Reading a minibinder's interface with ribosomal protein bL21

The binder covers a patch of large ribosomal subunit protein bL21 made of strands and their adjoining loops, where exposed hydrophobic side chains lie among lysines, an aspartate and a few other polar groups. The binder is an 84-residue miniprotein that meets this surface with two helices. All structures and binding effects described here are predicted by computation, and none has been measured in a laboratory.

The target sequence is: MYAIVKTGGKQYKVAEGDFVKVEKIEGEPGSSVALTPILLVDGADVTTKAADLAKVSVTAEIVEAVKGPKIKILKYKNKTGYKKRQGHRQQLTVLKITGIK

The starting binder is: SALMDLRAFLEGFREAFEKFEARLRVANPAERRDLVRKVRRQISTLEDIIREYGGLREPEVQRVLQQIRELAQRYRDLARYYSQ

The predicted pose of the binder on its target:
């Protein structure tokens, strides 16, 4: 069984017990968050309608804040002396999926 | 985006089709009736998706919708075969 959830404008395929890196979510490590499902797949049972998905609860625990890999534009910027601005590393949150019910 | 949603739907319904087909091959008559009823519910859901998204003009969206229409036809054929 898995769900597709949307958060931060991106989609993630999640199952209970998964660790997922998502766009930053505010909250302390150990706190619980709810994720919005757009699809639930349970073997042959597929749920897509919003009214049915409203009955589905996808819960996760915030594990930690992390940053994504440095993007190559940081190396490109080294020629300008502006490299201390570090280009962009995405701010991400590691979630542990605690339940899909 | 609508395109990402439709791609996720297509993948999910393809996986479910394989599960239905596998279960129907070994089902007894009572299980077969129940499974065919579930297949028909999935056909209705796929038809609703096609109707809801069918007005979007983007070529990429239309290509995924065509794959969904083809999958819906596979579901109809599956229900027909096991309703005999």

On the target, Ile4, Ile38, Leu39 and Val46 offer nonpolar surface, while Gly43, Ala44, Thr48 and Lys49 sit in loops. Each step makes one swap in the reference, meaning the best design so far, which at first is the starting binder.

What happens with Thr45→Ser, on the binder's second helix, where threonine only grazes target Thr48 and Lys49? The variant ranks far better and becomes the reference. Serine grazes the same two residues, so the contacts do not explain why removing a methyl group helps so much.

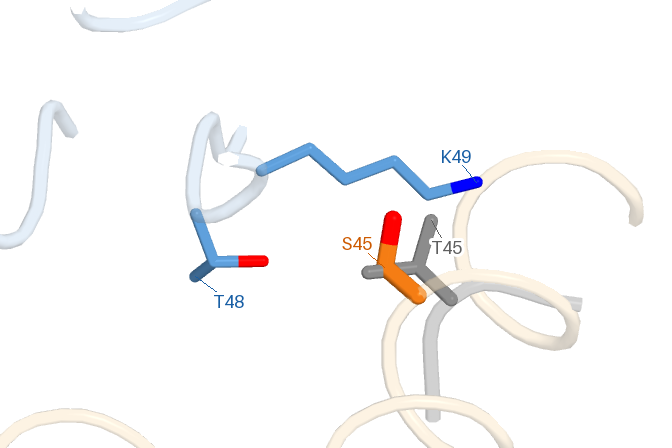
Thr45→Ser beside target Thr48 and Lys49, with the old side chain in gray, the new one in orange and target residues in blue. In every panel, a dashed line is a polar contact in that particular model; the text follows the consensus of the predictions, so the two can differ.

Binder Ala16, on the first helix, rests against target Ala44. How does Ala16→Tyr fare? It ranks far worse, and alanine stays. The variant has no reliable predicted placement on the target. A likely reason is that a large aromatic ring cannot fit where the helix passes close to the target's loop.

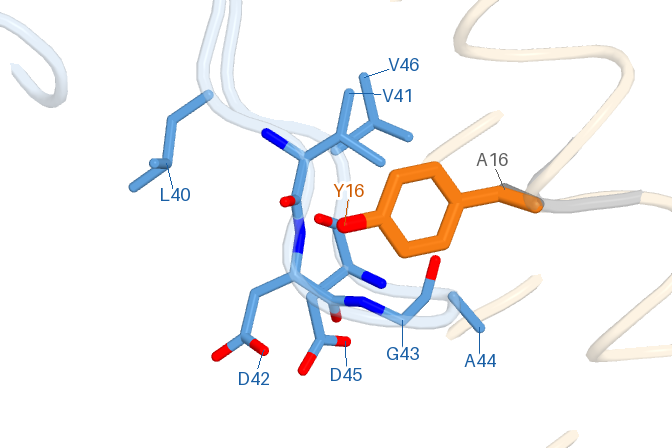
Ala16→Tyr laid onto the earlier design's pose, with the target stretch from Leu40 to Val46.

On the second helix, binder Gln42 hydrogen-bonds to the backbone of target Ala44. What does Gln42→Trp do? The predicted effect is strongly negative, so the swap is dropped. Tryptophan keeps that hydrogen bond and adds packing against target Asp45 and Val46. These contacts do not account for the loss, though the rigid ring may be awkward to accommodate.

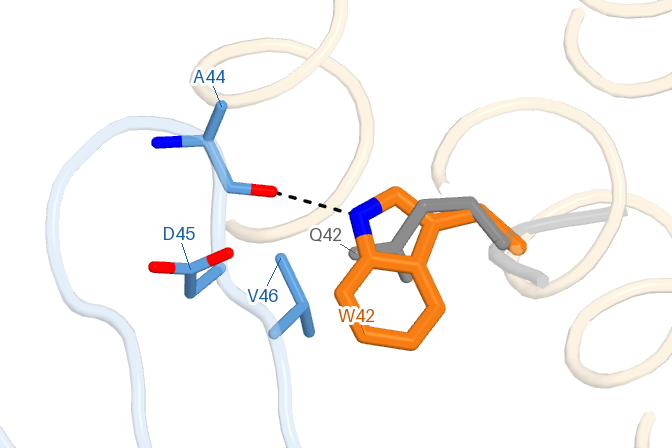
Gln42→Trp with target Ala44, Asp45 and Val46.

Binder Ser45 makes only light contact with target Thr48 and Lys49, so what follows from Ser45→Met? The variant is inferior by the score, and serine remains. Methionine packs against target Thr48, and binder Gln42 gains contact with target Val46. Since serine outranks both threonine and methionine, a small side chain appears to suit this position.

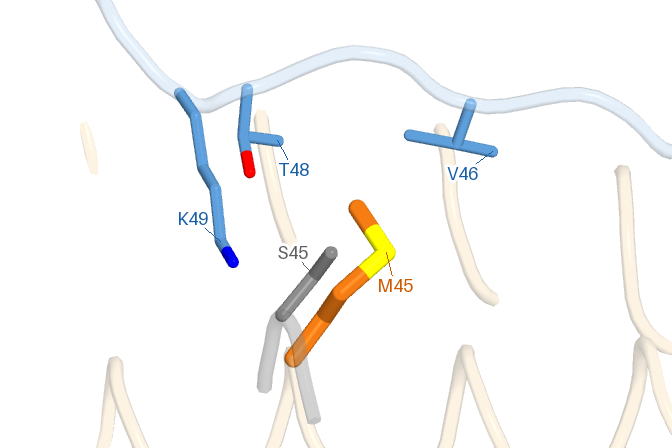
Ser45→Met with target Val46, Thr48 and Lys49.

Binder Phe13, on the first helix, lies against target Val46 and Thr48. Where does Phe13→Leu rank? Far worse than the reference, which stands. Leucine reaches Val46 but not Thr48. The salt bridge from binder Glu11 to target Lys13 also disappears, as does the bond from binder Gln42 to the target backbone. The ring probably spans enough surface to help seat both helices.

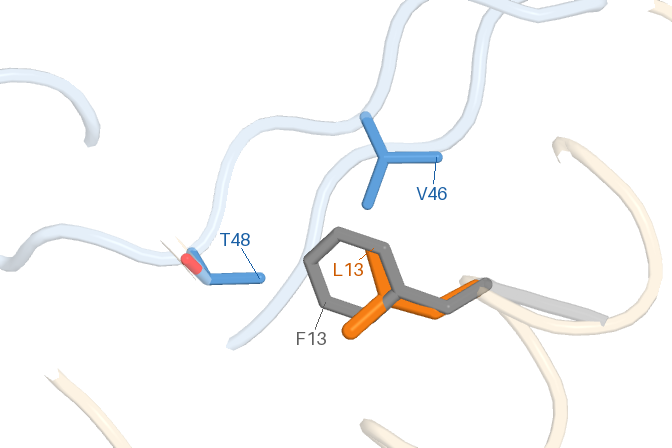
Phe13→Leu with target Val46 and Thr48.

Early in the first helix, binder Asp5 forms a salt bridge with target Lys6 and a hydrogen bond with target Gln11. What is the effect of Asp5→His? It is predicted to be strongly negative, and aspartate is kept. No dependable bound arrangement emerges for the variant. Histidine is bulkier and lacks the negative charge, so losing the pairing with lysine is a plausible cause.

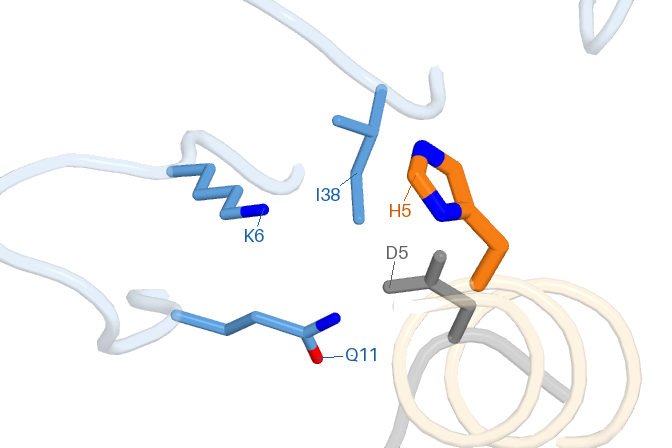
Asp5→His with target Lys6, Gln11 and Ile38.

And Ser1→Ile, in the loop at the binder's very beginning, where serine just brushes target Lys6? This step ranks far worse and is set aside. Isoleucine touches that lysine just as lightly, leaving the result unexplained by the contacts.

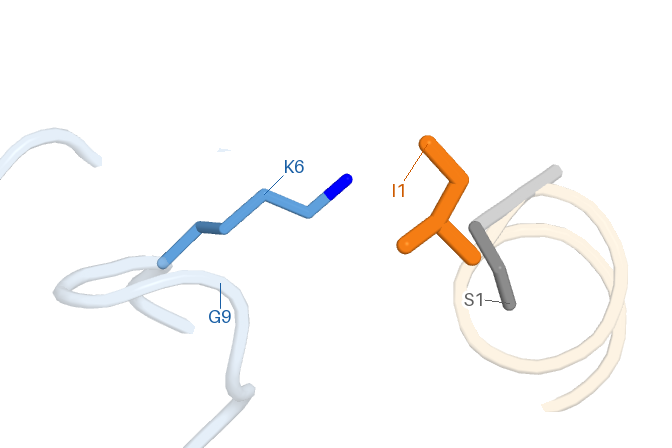
Ser1→Ile with target Lys6 and Gly9.

Binder Phe9, on the first helix, presses against target Leu39 and Thr48. How does Phe9→His compare? By the score it is far inferior, so phenylalanine stays. Histidine holds on to Thr48 but loses Leu39. Although both side chains are aromatic, the smaller, polar ring is presumably a poor partner for leucine's hydrocarbon surface.

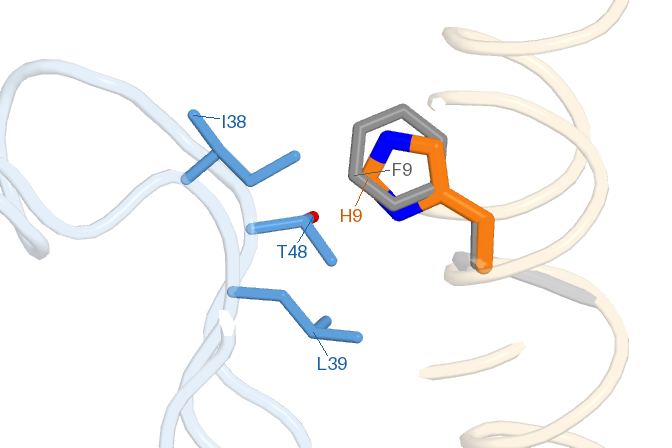
Phe9→His with target Ile38, Leu39 and Thr48.

Next door, binder Ala8 sits against target Ile4. What comes of Ala8→Val? The variant ranks worse and is not carried forward. Valine touches both Ile4 and Leu39 of the target, but the salt bridge between binder Glu11 and target Lys13 is lost. The branched side chain may nudge the helix out of position, and valine is also generally less favorable in a helix than alanine.

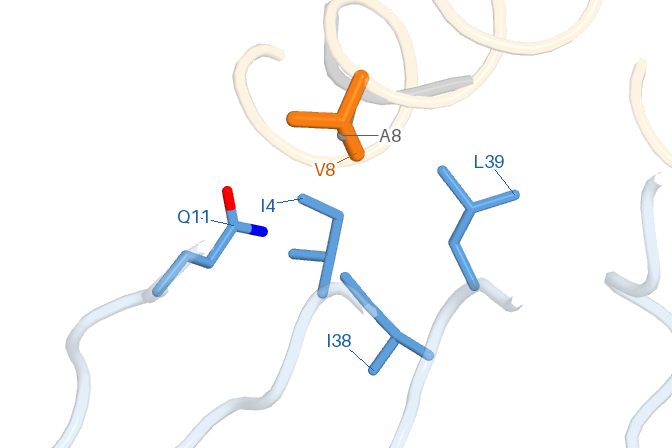
Ala8→Val with target Ile4, Gln11, Ile38 and Leu39.

On the second helix, binder Asp48 makes a salt bridge with target Lys49. Which way does Asp48→Gly move the design? The predicted effect is negative, and the reference is unchanged. Glycine has no lasting contact with the target. The missing charge pair could be responsible, but so could glycine's tendency to loosen a helix.

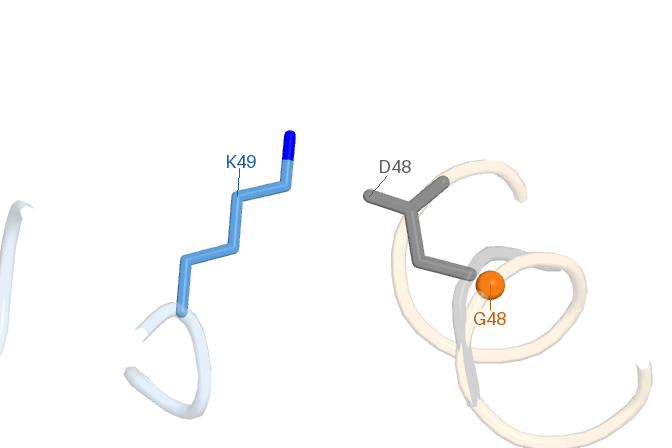
Asp48→Gly with target Lys49.

What about Asp48→Met, which replaces the same partner of target Lys49 with a long, uncharged side chain? It also ranks worse, and aspartate remains. Methionine likewise finds no steady hold on the target. Because it is comfortable in helices, the two swaps together point to the lost salt bridge as the likely shared cost.

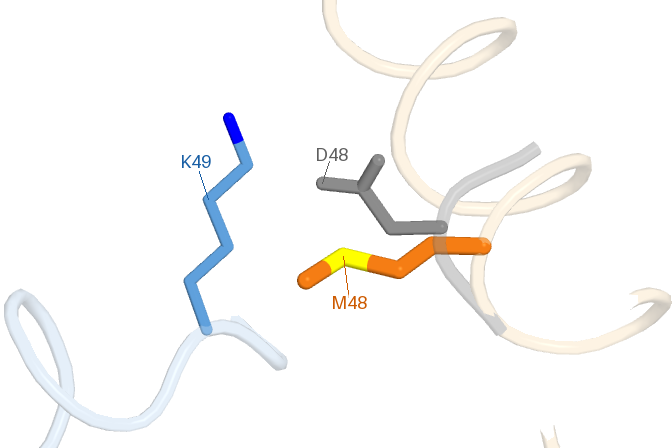
Asp48→Met with target Lys49.

Binder Lys38, also on the second helix, pairs with the negative charge of target Asp45. How does Lys38→Arg turn out? It is superior by the score and becomes the reference, with Ser45 retained. Arginine preserves the salt bridge. Elsewhere, binder Phe9 gains packing against target Ile38, and binder Lys19 gains a hydrogen bond to the backbone of target Gly43. In exchange, binder Glu15 stops packing against target Tyr2, and binder Gln42 loses its bond to target Ala44. Arginine's broader charged group may allow a slightly different seating that is favorable on balance.

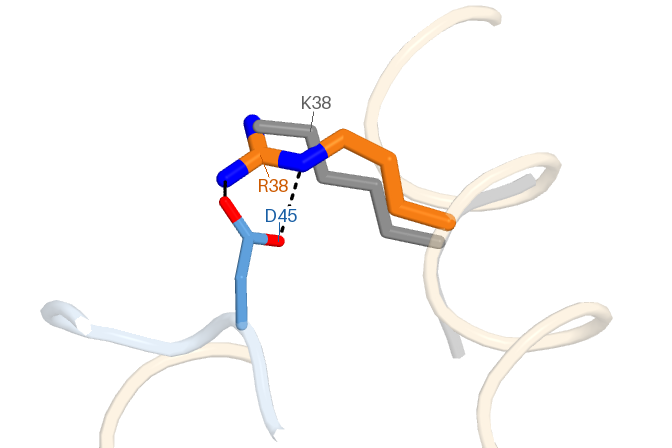
Lys38→Arg with target Asp45.

In this reference, binder Ala8 only skims target Ile4, Gln11 and Leu39. What does Ala8→Lys bring? The design ranks far worse, so alanine is retained. Lysine packs against Ile4, and binder Gln42 picks up target Val46, but binder Phe9 loses target Ile38 and binder Glu11 loses its bridge to target Lys13. Both larger residues tried here break that bridge, which suggests limited room. A charge beside hydrophobic side chains may add to the penalty.

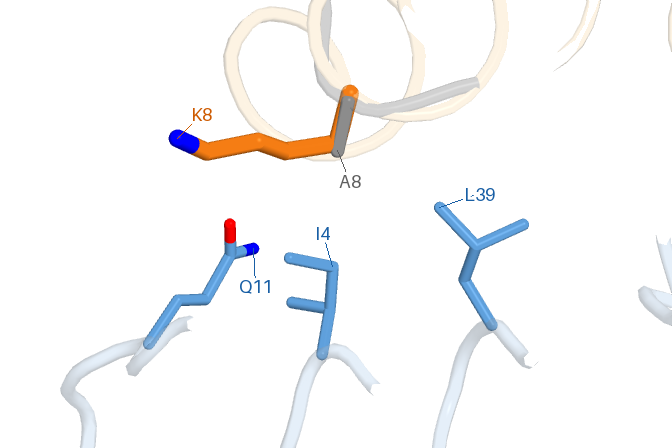
Ala8→Lys with target Ile4, Gln11 and Leu39.

Binder Lys19, on the first helix, lies along target Gly43 and Ala44 and hydrogen-bonds to the Gly43 backbone. What is the result of Lys19→Gln? The predicted effect is negative, and lysine stays. Glutamine keeps only the contact with Ala44, probably because it is too short to reach the same backbone site.

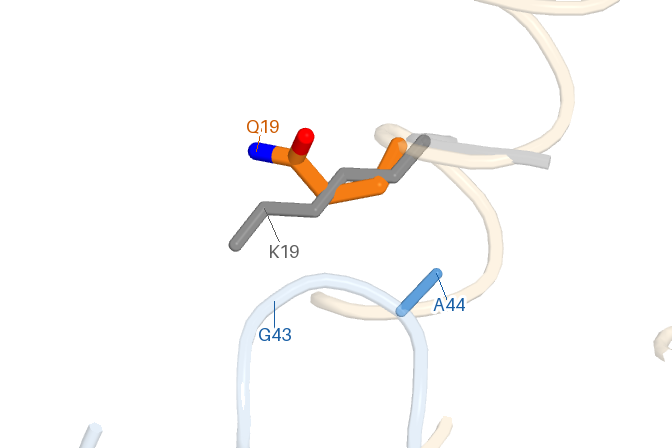
Lys19→Gln with target Gly43 and Ala44.

Binder Ala16 still rests on target Ala44. How does Ala16→Gly rank? Better, and it joins Ser45 and Arg38 in the reference. Glycine itself hardly meets Ala44, but binder Glu15 regains its packing against target Tyr2, and binder Gln42 now packs against target Val46. Removing the methyl group may let the helices settle closer, an inference that also fits the poor showing of tyrosine here.

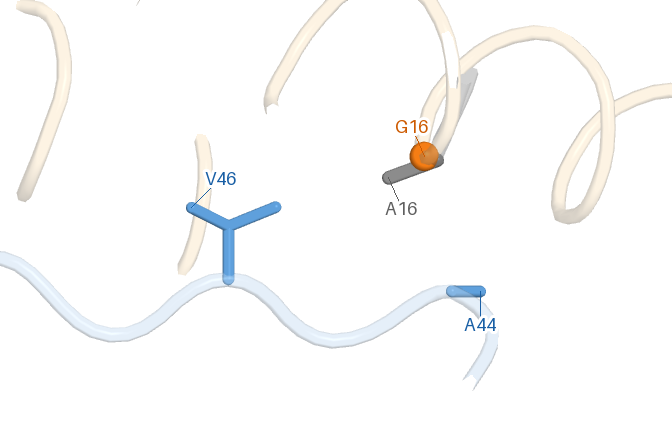
Ala16→Gly with target Ala44 and Val46.

Binder Gln42 now both touches target Val46 and hydrogen-bonds to its backbone. What happens with Gln42→Arg? The variant is far inferior by the score, and glutamine is kept. Its position on the target cannot be modelled with confidence, so there are no new contacts to interpret. Arginine and tryptophan are both larger than glutamine, which hints that this site needs a polar side chain of modest size.

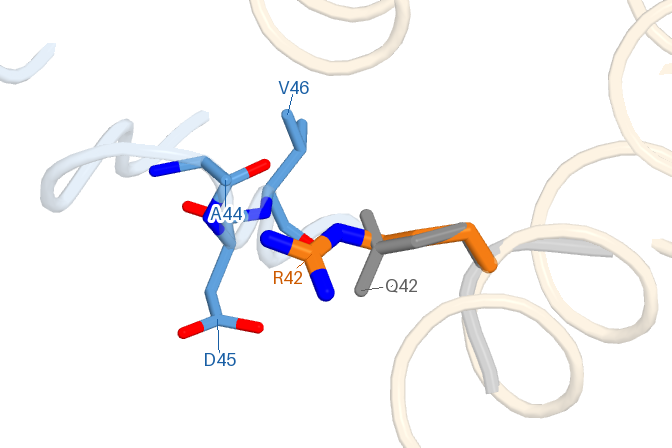
Gln42→Arg laid onto the earlier design's pose, with target Ala44, Asp45 and Val46.

The best design overall carries Thr45→Ser, Lys38→Arg and Ala16→Gly. It ranks far better than the start, and its interface is predicted with confidence.

Its sequence is: SALMDLRAFLEGFREGFEKFEARLRVANPAERRDLVRRVRRQISSLEDIIREYGGLREPEVQRVLQQIRELAQRYRDLARYYSQ

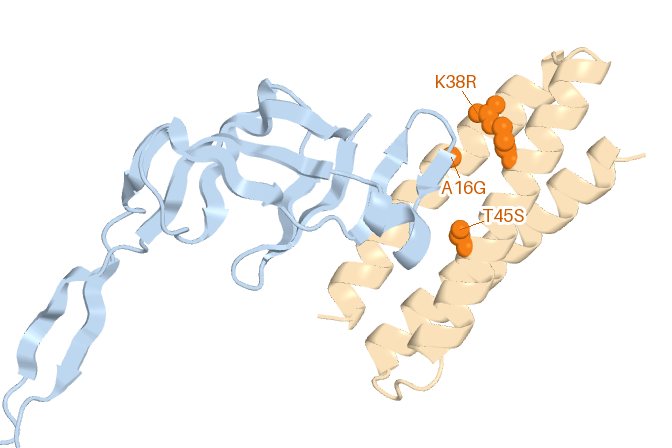
The whole final complex, with the target in pale blue, the binder in pale orange and the side chains that differ from the start as orange spheres.

What, then, does this target want from a binder? The predictions favor phenylalanines at binder positions 9 and 13, which together cover target Ile38, Leu39, Val46 and Thr48. Around them they favor complementary charges: binder Asp5 for target Lys6, binder Asp48 for target Lys49, and binder Arg38 for target Asp45. The bridge from binder Glu11 to target Lys13 may matter too, although no swap tests it directly. Along the target backbone, the preferred hydrogen-bond partners are binder Lys19 for Gly43 and binder Gln42 for Val46.

The predictions also favor small residues at three binder positions: alanine at 8, glycine at 16 and serine at 45. They disfavor extra bulk there or at position 42, smaller or more polar replacements for the two phenylalanines, loss of either interface aspartate, and isoleucine in place of Ser1. On this surface, a larger side chain can touch more of the target and still lower the predicted quality of binding.